# Fitting a minibinder to a nonpolar site with charged edges

How can a small protein cover a broad, oily surface while accommodating the charges around it? The target, an HTH-type transcriptional regulator from Ruficoccus, presents helices rich in leucine, methionine and aromatic side chains, bordered by lysine and arginine. Nonpolar groups gain from being buried, whereas charged ones need water or a partner.

Target sequence, possibly a single domain: MQKEATATLQDWEIELLNIFVGLFDSFGVPKSVAQIYGVLFCADGPLTQEEIGQKLQISAGSASQGLRLLVDMGAAHRQSIPGQRGNQFTPERSMRRLLGYFLDAKMRPRMRTGKERLESLRDRLPADNMLARKRLESLLQWQNKASKLLPVISKFLT

Starting minibinder, 89 residues: NDLFDEYERALRRDDFNIYDYLDFFDKADDDDVVRMLREILKRAKRGDERAFDVLFELIMRFAAVGGGSFDFDDFSFFRDPLLDDFRRQ

Backbone model:
């Protein structure tokens, strides 16, 4: 009889999964996807989609969709081994590269949206509210610097 | 150049203060800020802990400006692994 994924995970592995869930949540990544990354991170070697599904007790569709997201954002790597059926997956283990992918995939789009919202607010401020305008211009100046610097950081990290 | 050289030397001072150093980014023009960041990145790649701390703090500030809900404690768990990854390069 196959054991449940939680029954086969040691306490330290469960704690690591929860830390990754919290970190990935900060970047808007769903809990189920973060758990797949955590299983890959704790594994001794590459895992197939089926093995990941068994360890987490999730459907094949959920495992497939989560792995696709992780590969698209650079947090997991897909490989095919000649003569073997199906793909195997490994986690990105470099914290530097993982951070770089998060900055590119999640933070840059959010900064772009945030800048647009700040510019819209500036355009709607009453002309006589000089304090609010000054504070908003300071935020926009820092936003512009961050937008220029963030691509440099993410490229360096990846 | 004189401003850039002054802030580069600040990384080596015995009385180093990261927040005073980061005030440079508020005052510098765009060319100086990019040059400073590249030097910070170069030193962090070689394992310079002060340069790494500046980089880490810049990322936290970018998260705040970008409207993210970054939990500093979550990021703190990754500080040492990230620094170690830089030193292995």

Every structure and binding verdict here comes from computation, with no experiment behind it. Each candidate makes changes to the binder and is compared with the template, the best design so far.

## 1. Leu37Met and Val65His

Binder Leu37 lies against target Leu149, Val152 and Ile153, and binder Val65 against target Trp142 and Gln143. What happens when they become methionine and histidine?

The candidate comes out far behind in the prediction and is dropped. No reliable placement on the target emerges, so contacts cannot show which change is responsible.

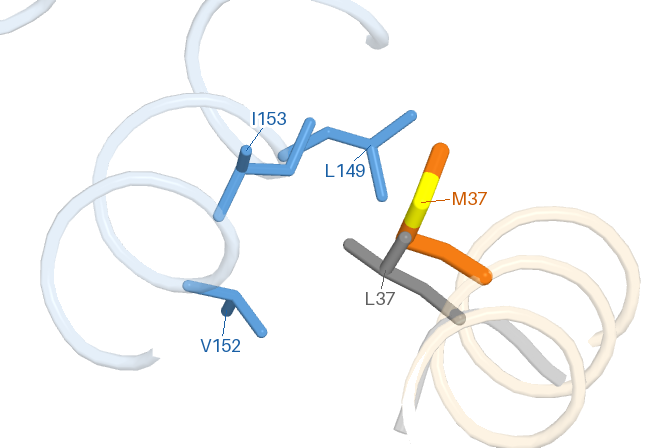
Leu37Met beside target Leu149, Val152 and Ile153, with the old side chain gray, the new one orange and target residues blue. Only one of the repeated predictions is pictured each time, with dashes for its possible hydrogen bonds; the text counts only contacts that most of the models share.

## 2. Leu41Met and Gly68Leu

Binder Leu41 touches target Phe156, while Gly68, in a binder loop, grazes target Arg110. How do methionine and leucine fare in their places?

They tie with the template, which stays. Met41 adds target Val152 and Ile153, and Leu68 meets target Phe27, Met107 and Arg110, yet the wider contact brings no predicted benefit.

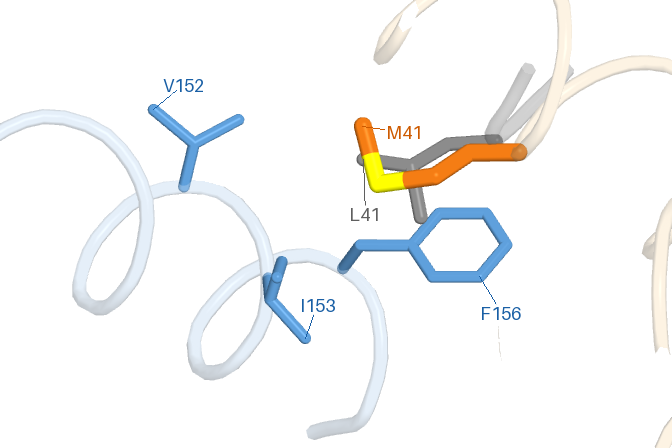
Leu41Met with target Val152, Ile153 and Phe156.

## 3. Leu58Met and Gly66Phe

Binder Leu58 rests on target Trp142, and Gly66 skims target Arg110, Met111 and Gln143. What do methionine at 58 and phenylalanine at 66 bring?

The pair is inferior by the score and is discarded. Its position on the target is uncertain. A ring may not fit where glycine sits, but neither change is tested alone.

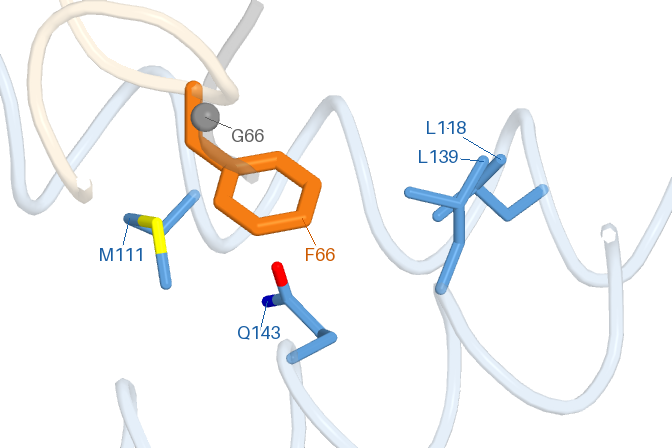
Gly66Phe with target Met111, Leu118, Leu139 and Gln143.

## 4. Phe62Trp and Ala63Gly

In binder helix 4, Phe62 sits among target Trp142, Ala146, Leu149 and Leu150, while Ala63 just reaches target Met107. What if the first grows to tryptophan and the second shrinks to glycine?

The prediction puts this candidate behind, without a dependable complex. Tryptophan could crowd the site, or glycine could loosen the helix.

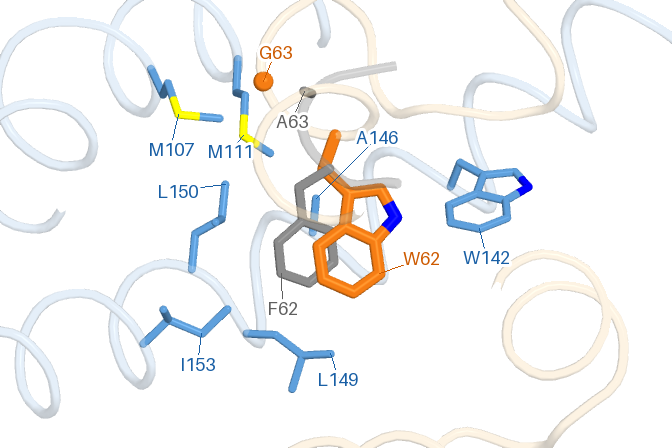
Phe62Trp and Ala63Gly with target Met107, Trp142, Ala146, Leu149 and Leu150.

## 5. Asp85Glu

Asp85, in binder helix 5, hydrogen-bonds to target Ser94 and the backbone of target Arg96. Does a longer acid matter?

By the score it makes little difference, and the template stays. Glu85 adds a salt bridge to target Arg96 and a hydrogen bond to the backbone of target Met95. Nearby packing rearranges, with binder Phe78 leaving target Ile19 and Phe20, which may offset those gains.

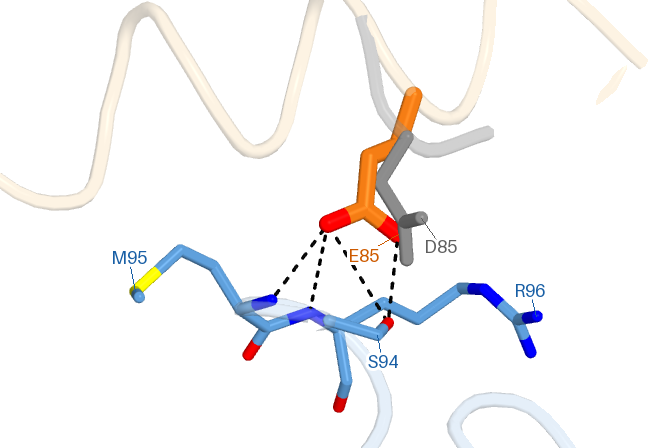
Asp85Glu with target Ser94, Met95 and Arg96.

## 6. Asp74Gln

Asp74, also in binder helix 5, only brushes target Gly22 and Leu23. What does a neutral glutamine do here?

It comes out ahead in the prediction, and Asp74Gln enters the template. Gln74 settles against target Gly22, although binder Val33 loses its packing with target Leu149. Removing a charge plausibly helps, since an acid is costly to shield from water beside a nonpolar surface.

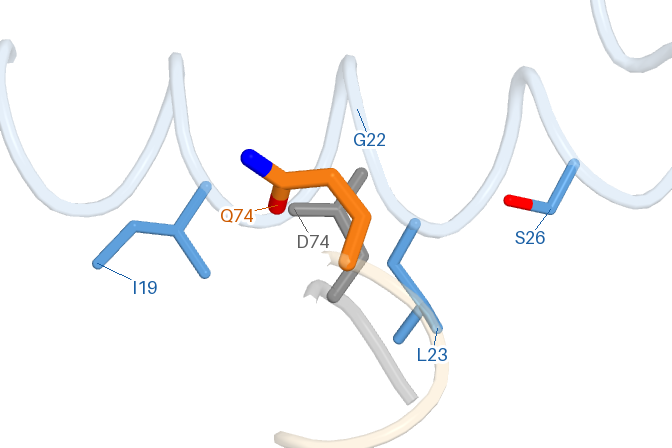
Asp74Gln with target Ile19, Gly22, Leu23 and Ser26.

## 7. Phe62Thr and Phe70Arg

Binder Phe62 contacts target Trp142, Ala146, Leu149, Leu150 and Ile153, and loop residue Phe70 covers target Ser26 and Phe27. What follows when threonine and arginine replace these rings?

The result is far inferior by the score and is set aside. The binder shifts: Thr62 meets target Met107, Met111, Ala146 and Leu150, while Arg70 finds no lasting partner. Lost nonpolar packing is a likely cause, though each change's share is unknown.

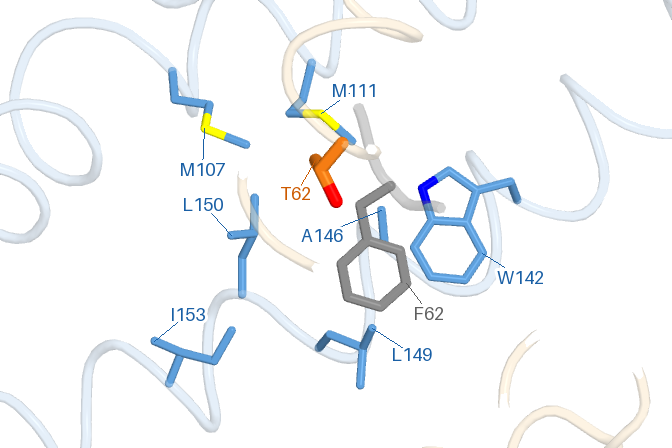
Phe62Thr with target Met107, Met111, Trp142, Ala146, Leu149 and Leu150.

## 8. Leu58Phe

Leu58, in binder helix 4, leans on target Trp142. How does phenylalanine compare next to that ring?

It falls far behind in the prediction, so leucine stays. No trustworthy bound arrangement is found. Aromatic rings can pair well, but this position may lack room for a broad, rigid one.

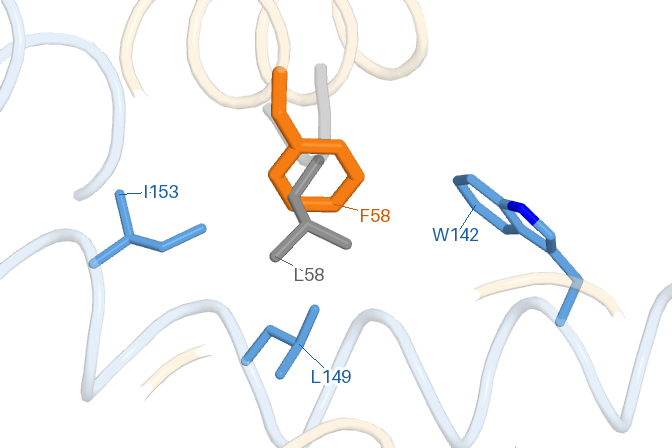
Leu58Phe with target Trp142, Leu149 and Ile153.

## 9. Val33Leu

Val33, in binder helix 3, now has only faint contact with target Leu149. What does one more carbon do?

The score is about level, and the change is not kept. Leu33 reaches target Lys145 and Leu149, but binder Leu58 parts from target Trp142 and binder Val65 from target Met111, perhaps an even trade.

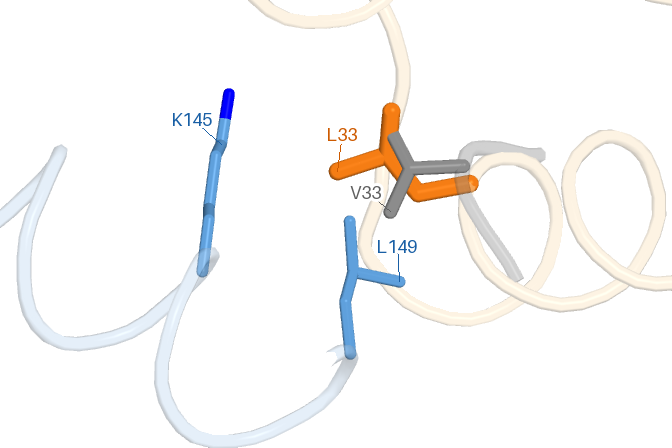
Val33Leu with target Lys145 and Leu149.

## 10. Phe62Met and Phe78Glu

Binder Phe62 occupies the patch around target Trp142 and Leu150, while Phe78 lies on target Leu23 and Met95. How does the design respond to methionine at 62 and glutamate at 78?

It is markedly inferior by the score and cannot be placed with confidence. Burying a charge against nonpolar side chains is probably expensive, though losing the ring at 62 may also count.

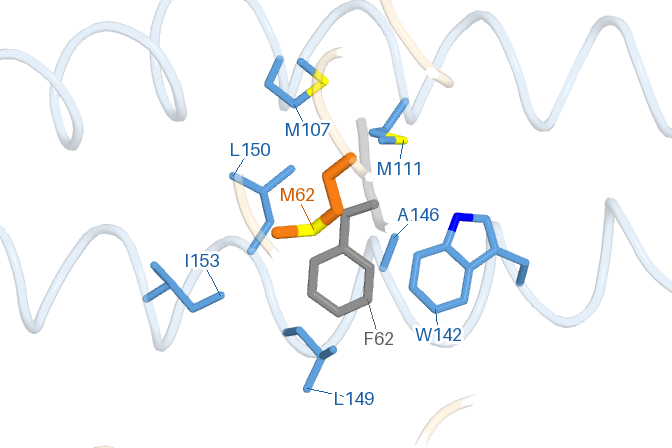
Phe62Met with target Trp142, Ala146, Leu149, Leu150 and Ile153.

## 11. Ala44Val and Gly66Ala

Binder Ala44 has no consistent target partner, and Gly66 hovers near target Arg110, Met111, Gly114 and Gln143. What if each grows a little, to valine and alanine?

This candidate is superior by the score, and both changes are carried forward. Val44 reaches target Phe156, while Ala66 meets target Met107, Arg110 and Met111. Small additions may fill gaps, and alanine generally steadies a helix, but the credit cannot be divided.

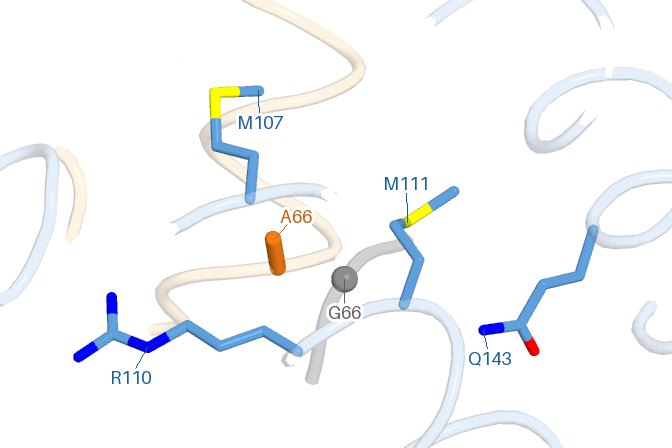
Gly66Ala with target Met107, Arg110, Met111 and Gln143.

## 12. Ala28Asp and Arg38Gly

Binder Ala28, in a loop, hydrogen-bonds through its backbone to target Lys145, and Arg38, in helix 3, scarcely meets target Val152. What comes of aspartate and glycine here?

The pair lands far behind in the prediction, with no convincing complex to explain why. Aspartate might distort the loop, or glycine weaken the helix.

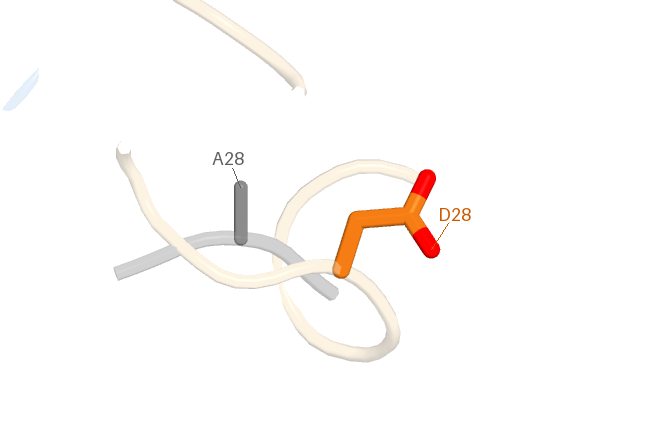
Ala28Asp, with no target residue near enough to be drawn.

## 13. Leu82Ile and Asp85Glu

Binder Leu82 touches target Met95 and Arg96, while Asp85 in this template only grazes target Ser94 and Arg96. How do isoleucine and glutamate fare together?

They come out ahead in the prediction and join the template. Ile82 adds target Leu99. Glu85 hydrogen-bonds to target Ser94 and the backbone of target Met95 and Arg96, and forms a salt bridge with that arginine. Packing and polar bonds may cooperate here. Glutamate alone ties in candidate 5, but on a different template, so isoleucine's contribution is not isolated.

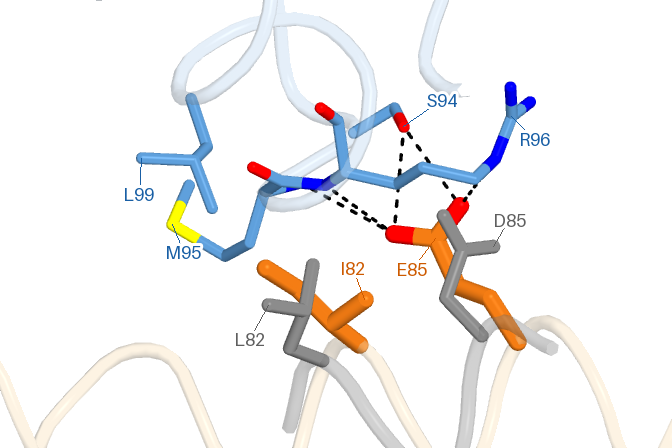
Asp85Glu and Leu82Ile with target Ser94, Met95, Arg96 and Leu99.

## 14. Phe62Ile and Ala63Ile

Binder Phe62 spans target Trp142, Ala146, Leu149 and Leu150, and Ala63 lightly meets target Met107. What if both become isoleucine?

The prediction is roughly unchanged, and the template stands. Ile62 retains only target Leu150, but Ile63 engages target Phe27, Leu103 and Met107. The neighbor's new packing may compensate for the missing ring.

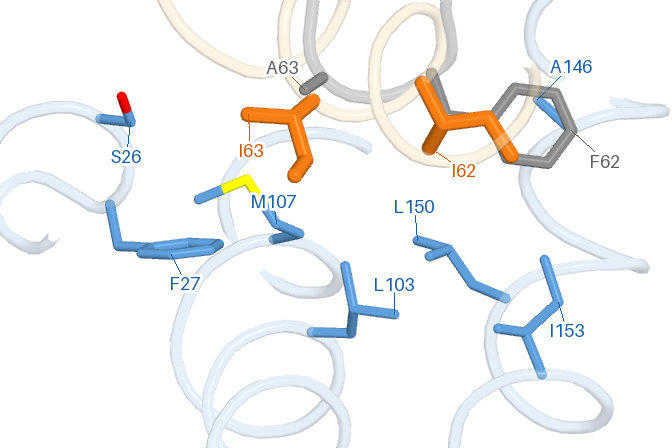
Phe62Ile and Ala63Ile with target Phe27, Leu103, Met107 and Leu150.

## 15. Val33Ala and Gln74Ala

Binder Val33 contacts target Lys145 and Leu149, and Gln74 contacts target Gly22. What is the effect of trimming both to alanine?

The score hardly moves, and neither change is adopted. Ala33 keeps target Lys145, while Ala74 touches target Gly22 and Leu23. This fits the idea that losing aspartate at 74 matters more than gaining glutamine.

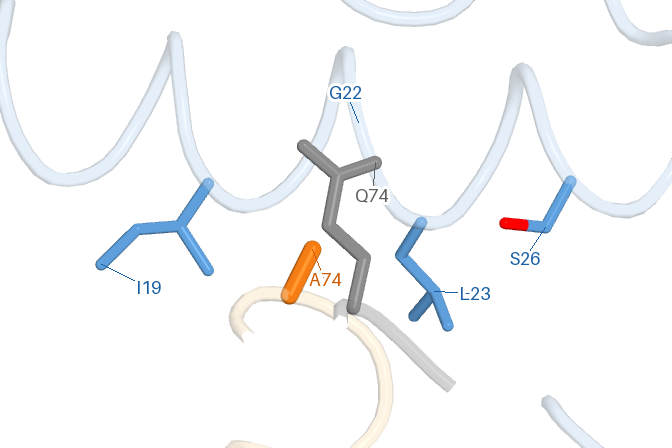
Gln74Ala with target Ile19, Gly22, Leu23 and Ser26.

## 16. Asp26Pro and Phe75Tyr

The backbone of binder Asp26 hydrogen-bonds to target Lys145, and binder Phe75 nestles against target Phe27 and Leu99. How do proline and tyrosine compare?

By the score they are inferior, and both are dropped. Pro26 rests on target Gln141 and Trp142, Tyr75 holds no stable contact, and binder positions 25 and 26 lose their bonds to target Lys145. Either those lost bonds or a hydroxyl in a nonpolar patch could be responsible.

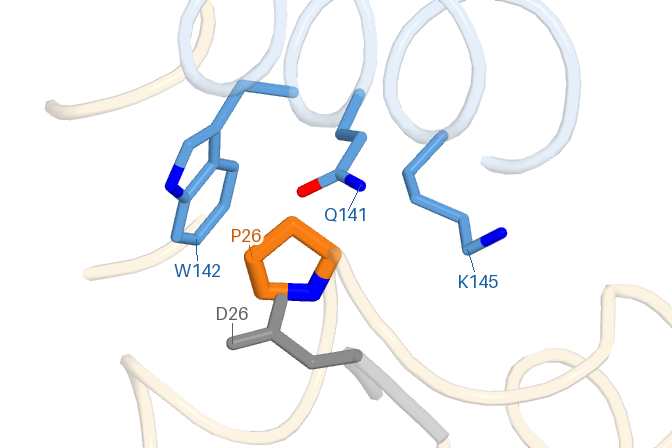
Asp26Pro with target Gln141, Trp142 and Lys145.

## 17. Leu41Lys

Leu41, in binder helix 3, lies against target Phe156. What happens with lysine there?

The candidate comes out behind in the prediction, so leucine remains. Lys41 touches target Val152 as well as Phe156, but probably pays for bringing a charge to nonpolar neighbors. The tie with uncharged methionine in candidate 2 is consistent with that reading.

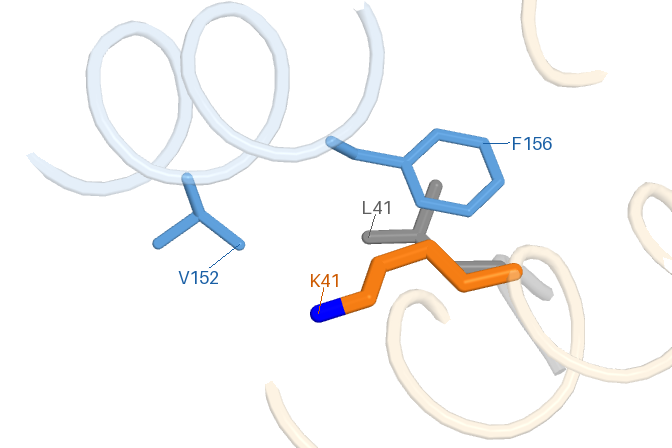
Leu41Lys with target Val152 and Phe156.

## Which design is best overall?

Candidate 13 is the best, far superior to the start by the score, and its interface is confidently predicted. It carries Ala44Val, Gly66Ala, Asp74Gln, Leu82Ile and Asp85Glu.

Final sequence: NDLFDEYERALRRDDFNIYDYLDFFDKADDDDVVRMLREILKRVKRGDERAFDVLFELIMRFAAVAGGSFDFDQFSFFRDPILDEFRRQ

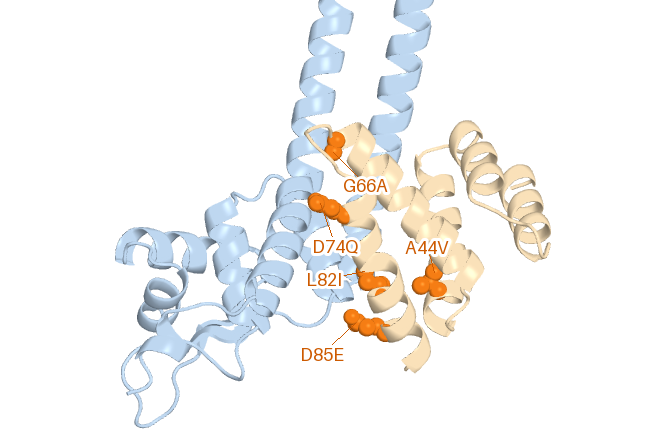
The final complex, with the target pale blue, the binder pale orange and side chains that differ from the start as orange spheres.

## What does this target want from a binder?

The predictions favor a broad, closely fitted nonpolar face. Binder Phe25, Leu37, Leu41, Val44, Leu55 and Phe62 cover the target stretch from Trp142 to Phe156. Binder Phe75, Phe78 and Ile82 cover target Leu23, Phe27, Met95 and Leu99, while binder Ile59 and Phe86 link the two patches. Phenylalanine suits position 62, although isoleucines at both 62 and 63 do about as well.

At the edges, the predictions favor backbone hydrogen bonds from binder positions 25, 26 and 28 to target Lys145, and an uncharged residue at 74. They also favor two pairs: valine at 44 with a small alanine at 66, and isoleucine at 82 with a glutamate at 85 that reaches target Arg96.

The clearest things to avoid are phenylalanine at binder position 58 and lysine at 41, each tested alone. Paired changes suggest, less firmly, avoiding polar replacements for the interface phenylalanines, a bulky ring at 66 and new glycines within helices.